Side-chain chemistry of a minibinder against a Micromonospora flavin reductase

A surface that mixes leucine with arginine poses a chemical problem: a binder must cover nonpolar atoms without stranding the charged groups beside them. The site examined here, on a flavin reductase from Micromonospora, was such a surface, and the binder was a 77-residue miniprotein. All structures and binding outcomes were computational estimates, and none was measured.

Target sequence, possibly a single domain of the protein: MPHPYSNQRRYRLAHEPTRPAWRCQACGTSWPCSAAKLRLLGRFRADRAGLVTHLTGLREQAAAQLADLGQPIPPATLDDRFVDWARRRE

Starting binder: KKRKKLSKRKRRELEKFKKFIEKKLQKEGLLSPERSEKIEDFLYEYADEIDFEDIPYEAFTINDAKLLLDFIEEPDS

A model of the two together, with the target as the first chain:
Amino acid sequence: MPHPYSNQRRYRLAHEPTRPAWRCQACGTSWPCSAAKLRLLGRFRADRAGLVTHLTGLREQAAAQLADLGQPIPPATLDDRFVDWARRRE
Amino acid sequence: KKRKKLSKRKRRELEKFKKFIEKKLQKEGLLSPERSEKIEDFLYEYADEIDFEDIPYEAFTINDAKLLLDFIEEPDS
């Protein structure tokens, strides 16, 4: 009995960020890319608070790693990129 | 059936991305009218969070489309 979850390990890696640059491994754009956002919204369906908490932790990691590259990003810009897109839902 | 009102540009971009997903699924024999409707509903639901213009279509694979189907057909629980 094949589980659909065997493919999910590969899905997780497909649109995951590189480190320390935080670019999407598949797209080459800044992470989260729109495909990663779709995956996250689907995975955290009905748990938006959990999604926001998860993204907040990633934002902190990205802030530190990008600063280490010599390319620090203003906190408001990182918040817009990582977290704010997921917050404001009615 | 209640969908958000979207700008003409956003609707055009959503439809372009939806047709791209559907083309991939159709090649694998995974598309149906019900799935097409559910894909559209999902995209409308998150249209404010997603910029469809930013998706590099060459990096959005059949595995991404299959994962989307899993989320869309997941039992609500």

Initially, the binder's first two helices met a target helix around L38, L41 and G42, and reached R48 and W85. The following binder loop crossed the target's S34, A26 and C27, and the third helix lay along H15, R39 and R43. Each trial swapped one or more binder residues and was compared with the reference, the best design up to that point.

The first trial made L43Y/E49W in the second helix. L43 had only grazed the target's L38, while E49 formed a salt bridge with its R48 and rested on W85. The variant was far inferior by the score. It could not be placed reliably on the target. Lost charge pairing or added bulk may have been responsible, but the swaps were not separated.

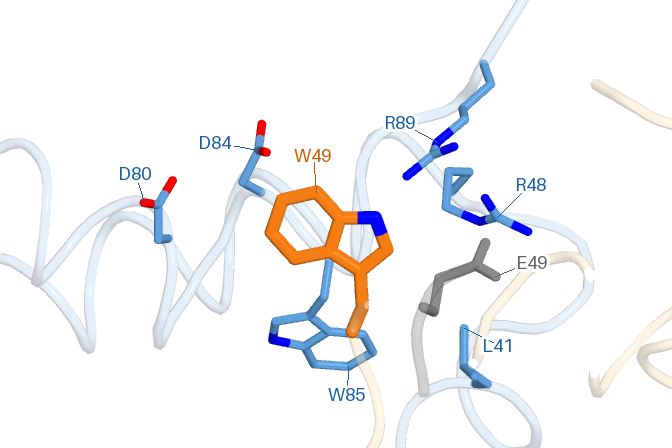
E49W near the target's L41, R48 and W85, with the old side chain gray, the new one orange and target residues blue. In every panel, a dashed line is a polar contact in that particular model; some don't hold up in repeat predictions, and the text doesn't count them.

F71Y added a hydroxyl to a third-helix ring that lay across the target's R39, G42 and R43, at a position also joined to R45 by a backbone hydrogen bond. The score was essentially unchanged, and the reference stood. Tyrosine kept G42 and R43 but lost the other links, while binder F42 reached L41 and A59 left A26. The hydroxyl seemed to offer no net benefit.

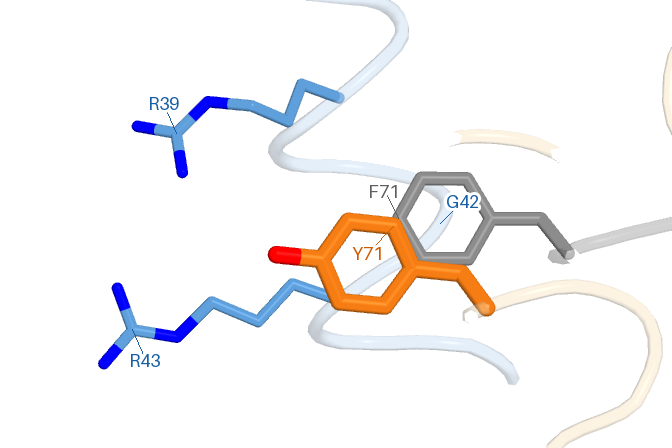
F71Y beside the target's R39, G42 and R43.

In the binder's loop, F60Y replaced a ring that scarcely reached the target's A35. This design proved superior by the score and became the reference. Y60 settled against A35, and binder N63 gained a hydrogen bond to the target's Y11. Closer seating of the loop was a plausible cause.

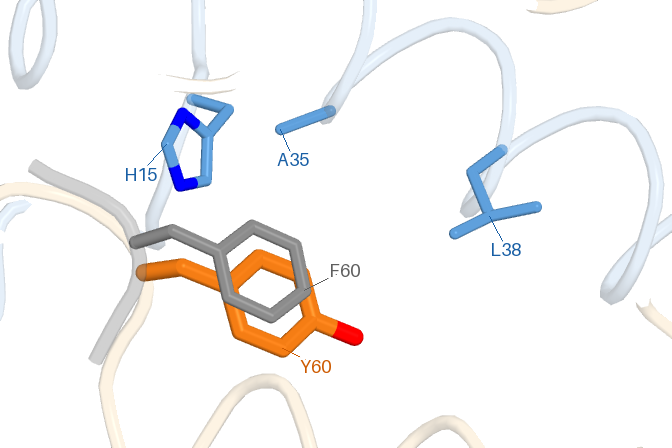
F60Y with the target's H15, A35 and L38.

E45R/Y46L/E49D altered the second helix, where E45 and E49 paired with the target's R45 and R48, respectively, and Y46 covered its L41. By the score, the result was far inferior. No dependable binding mode emerged. Facing arginine with arginine, removing a ring and shortening an acid could each have contributed.

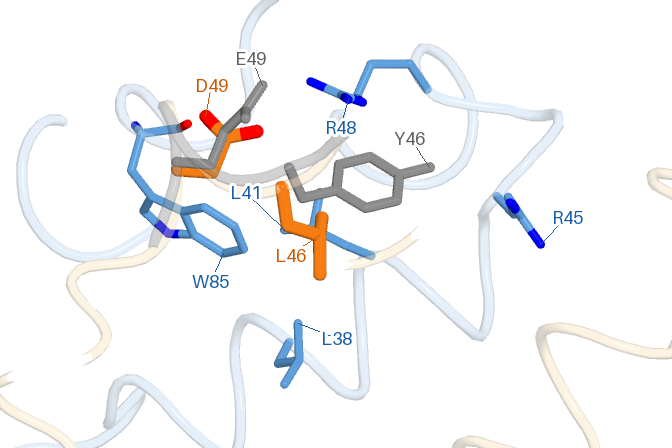
E49D and Y46L near the target's L41, R45 and R48, with the variant laid onto the earlier pose.

E49H changed only the glutamate that engaged the target's R48 and W85. It scored as inferior to the reference. Histidine hydrogen-bonded to R48 and the backbone of W85, but as a largely neutral side chain it probably could not replace the attraction between opposite charges.

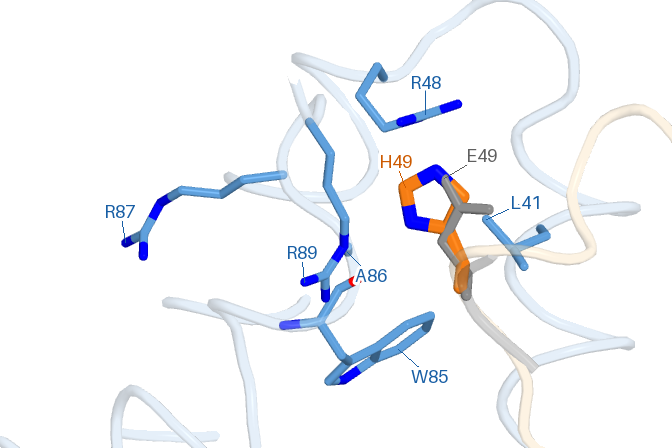
E49H among the target's L41, R48 and W85.

D51F/N63E came next. In the loop, D51 made a backbone hydrogen bond to the target's S34; in the third helix, N63 touched and hydrogen-bonded to Y11. The pair was inferior by the score. F51 kept the backbone bond, E63 found no stable partner, and binder D64 gained a salt bridge to R39. Losing Y11 or exposing a nonpolar ring might have explained the decline.

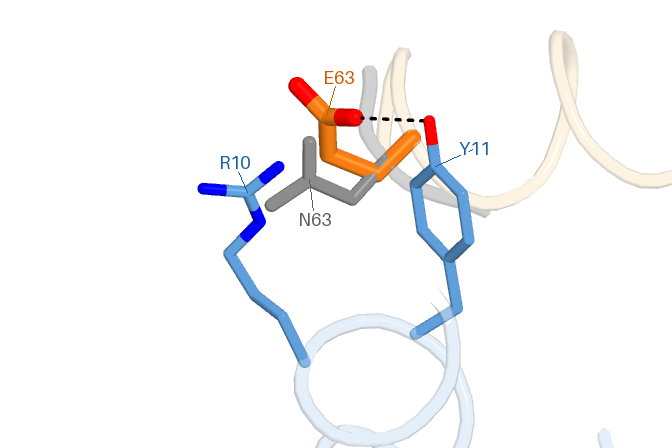
N63E near the target's R10 and Y11.

Y46F/D76N removed the hydroxyl from the ring covering the target's L41 and neutralized an aspartate that just brushed its A46. The score rated this variant far superior, and both swaps entered the reference. F46 now spanned the target's L41 and R45, while binder E45 lay against R45 and E49 against L41. N76 made no lasting contact, and N63 lost its bond to Y11, which was evidently dispensable. Tighter packing of the second helix was the likeliest explanation, although neither swap was tested alone.

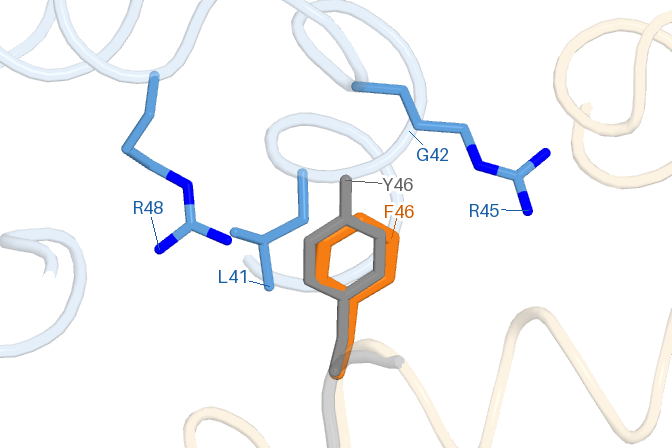
Y46F with the target's L41, G42, R45 and R48.

F17V/F42W/F46T replaced binder phenylalanines in the first two helices. F17 touched the target's L38, F42 covered L38, G42 and R45, and F46 lay over L41 and R45. The outcome was far inferior by the score. The binder shifted: V17 lost contact, W42 extended to L41, and T46 touched L38 and L41 but not R45. Redistributing bulk probably spoiled the fit against the target helix.

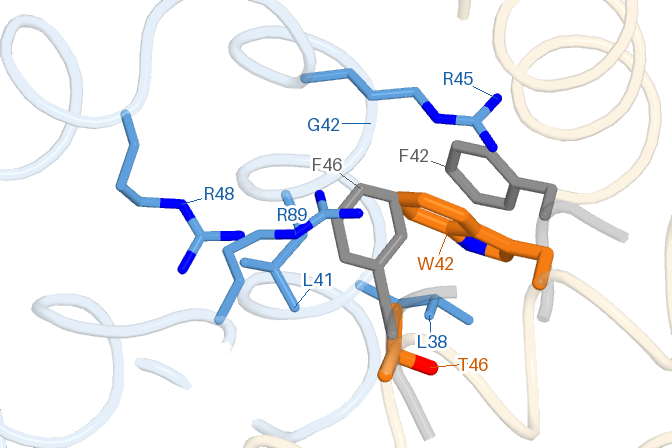
F42W and F46T against the target's L38, L41, G42 and R45.

E45N/F46M/A59S changed the acid paired with the target's R45, the ring over L41 and R45, and a loop alanine that nestled against A26 and C27 with a backbone hydrogen bond to H15. This combination scored as far inferior. Its position on the target was uncertain, so no contacts could be interpreted. Removing both a charge and a ring beside R45 was one possible cause.

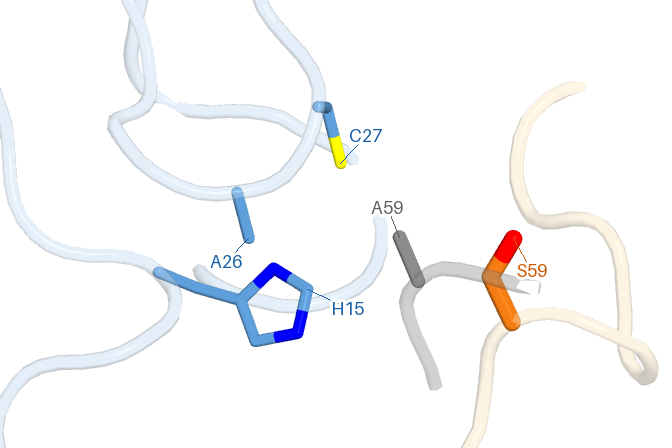
A59S near the target's H15, A26 and C27, with the variant laid onto the earlier pose.

Y60S truncated the loop tyrosine resting on the target's A35. The score judged it inferior. Serine made no steady contact, binder A59 left A26, and D64 traded its hydrogen bond with H15 for a salt bridge with R39. A hydroxyl alone was insufficient, suggesting that the ring helped to position its neighbors.

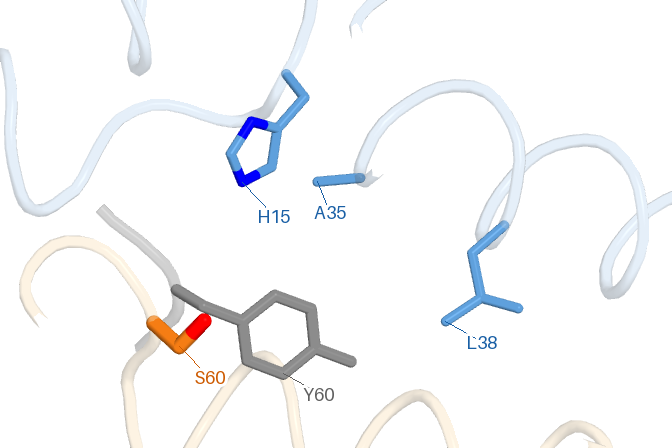
Y60S with the target's H15, A35 and L38.

In the third helix, L68A/F71H shortened a leucine at the fringe of the target's L38 and replaced the ring across R39, G42 and R43. The variant came out inferior by the score. A68 lost contact and H71 kept only G42 and R43, though binder F46 reached L38. Because tyrosine had lost R39 without penalty, reduced nonpolar bulk at either position seemed a better explanation than that contact alone.

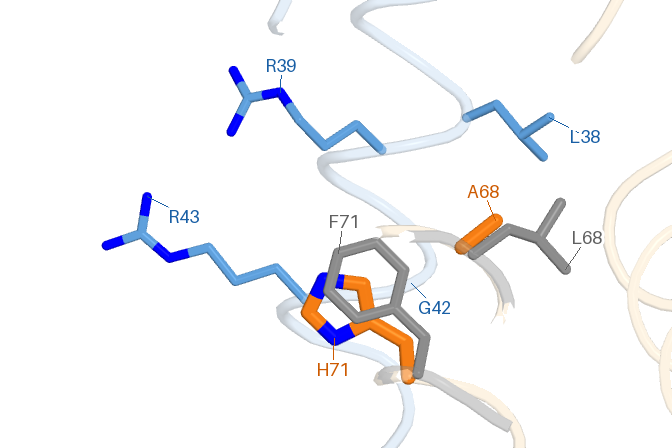
F71H and L68A beside the target's L38, R39, G42 and R43.

P56D/L67I/I72V changed a loop proline lying on the target's C27 and, in the third helix, a leucine against R39 and an isoleucine marginally touching R45. Superior by the score, this design became the reference with all three swaps. D56 drew back from C27, I67 and V72 preserved their predecessors' contacts, and binder I55 left A35. The contacts did not explain the gain, although an added acid might have suited so basic a target.

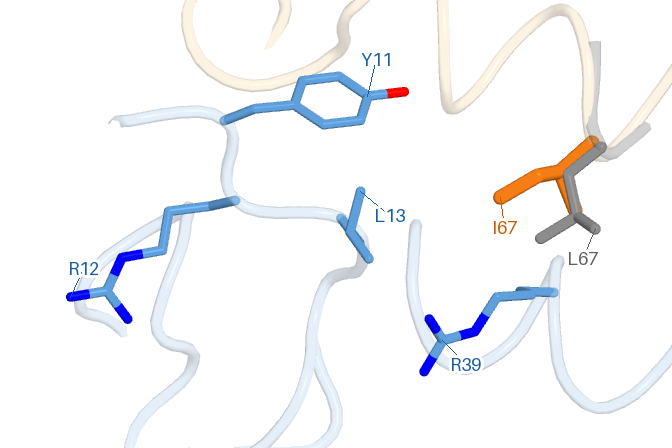
L67I near the target's Y11, L13 and R39.

E49M/D54G/F71W replaced the glutamate engaging the target's L41 and R48, a loop aspartate skimming S34, and the ring over R39, G42 and R43. The score placed it far inferior to the reference. M49 spread over L41, R48, W85 and A86 without a salt bridge, G54 stayed peripheral, and W71 kept the packing but lost the backbone bond to R45. Broader nonpolar contact apparently did not repay the lost polar interactions.

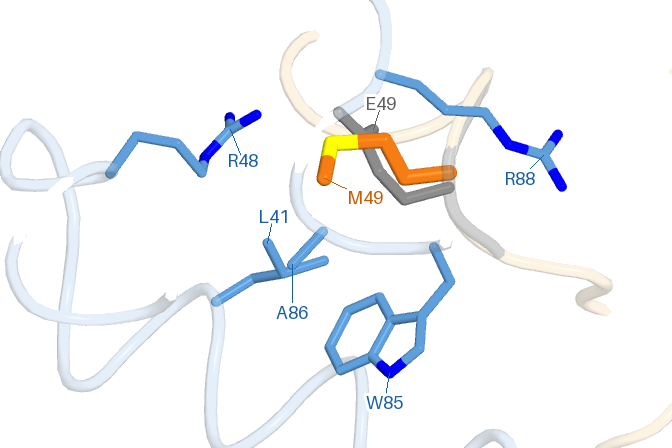
E49M among the target's L41, R48, W85 and A86.

F17L exchanged the first-helix ring touching the target's L38 for an aliphatic side chain. The two designs were about level by the score, and the reference was kept. Leucine only just reached L38, and binder E45 lay less closely against the target's R45. Position 17 therefore seemed to contribute little through its ring.

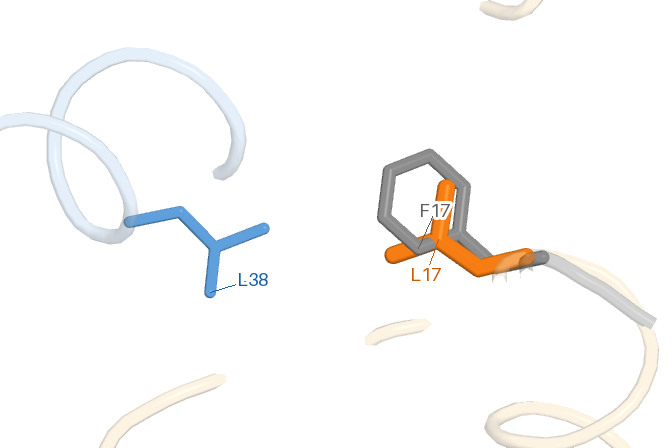
F17L beside the target's L38.

I50Y/N63F put rings in place of a loop isoleucine wedged among the target's K37, L38 and L41 and an asparagine that now had no steady partner. This variant was far inferior by the score. The binder adopted another orientation, with Y50 touching only L38 and F63 still unengaged. Tyrosine may have been too large for the isoleucine's niche, though the swap was not isolated.

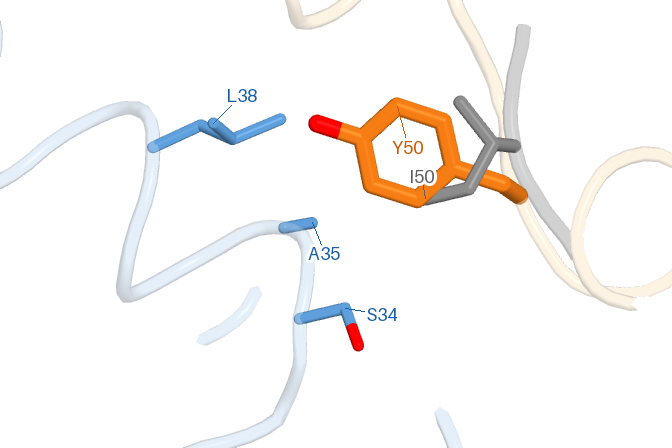
I50Y near the target's S34, A35 and L38, with the old binder laid onto the new pose.

E49R reversed the charge of the residue that touched the target's L41 and paired with R48. By the score it was inferior. Arginine kept L41 and hydrogen-bonded to the backbone of A86 and R87, but the salt bridge vanished. As with histidine, new hydrogen bonds seemed a poor exchange for an opposite charge.

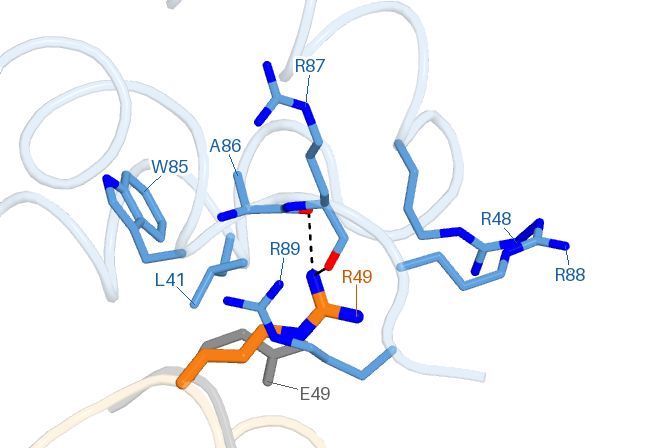
E49R with the target's L41, R48, A86 and R87.

D64Y replaced the third-helix aspartate hydrogen-bonded to the target's H15. It scored as inferior. Y64 lay against H15 and A35, and both it and binder Y60 bonded to the A35 backbone. However, binder L43, I55 and A59 left the target's L38, S34 and A26, respectively, suggesting that the larger side chain unseated other parts of the interface.

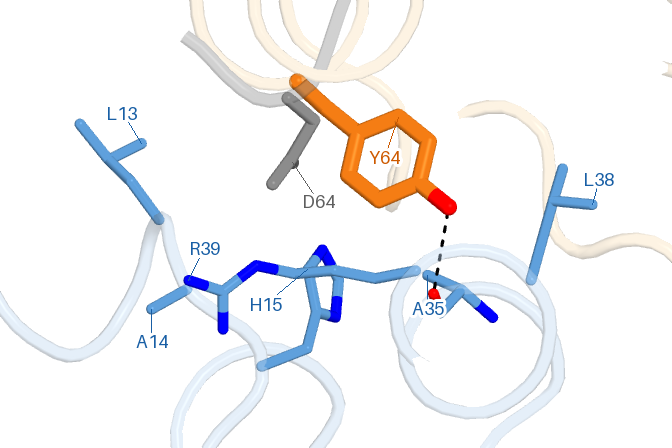
D64Y among the target's H15, A35, L38 and R39.

The best design overall thus carried Y46F/P56D/F60Y/L67I/I72V/D76N. It was far superior to the start by the score, and its interface was predicted with confidence.

Final binder: KKRKKLSKRKRRELEKFKKFIEKKLQKEGLLSPERSEKIEDFLYEFADEIDFEDIDYEAYTINDAKILLDFVEEPNS

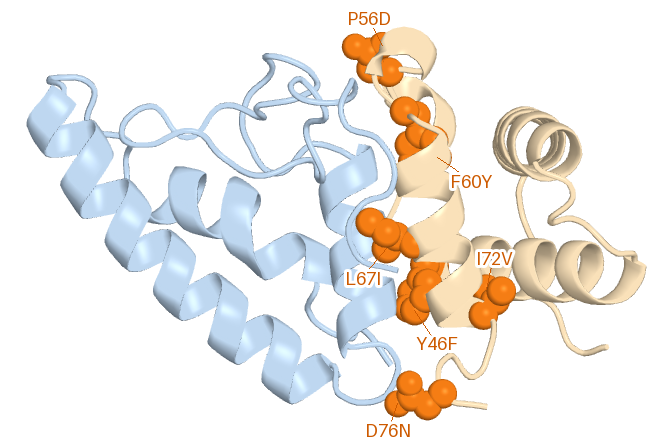
The final complex, with the target pale blue, the binder pale orange and side chains differing from the start as orange spheres.

The predictions favored a close-fitting nonpolar cover over the target's L38, L41 and G42, supplied by binder F42, F46 and I50, with acids at its edge. Glutamate at binder position 49, facing R48, had the clearest support; E45, facing the target's R45, was changed only in combinations. Elsewhere, the models favored tyrosine at binder position 60 against A35, aspartate at 64 beside H15, and phenylalanine or tyrosine at 71 over G42 and R43. Small A59 beside A26 and C27 and aliphatic I67 against R39 completed the interface, while position 17 tolerated leucine. The predictions argued against removing or reversing the acids, shrinking the rings at 46 and 60, and putting rings at 50 or 64, with the evidence on 45, 46 and 50 resting on combined swaps. Extra contacts were not favored when they cost a salt bridge or displaced neighboring residues.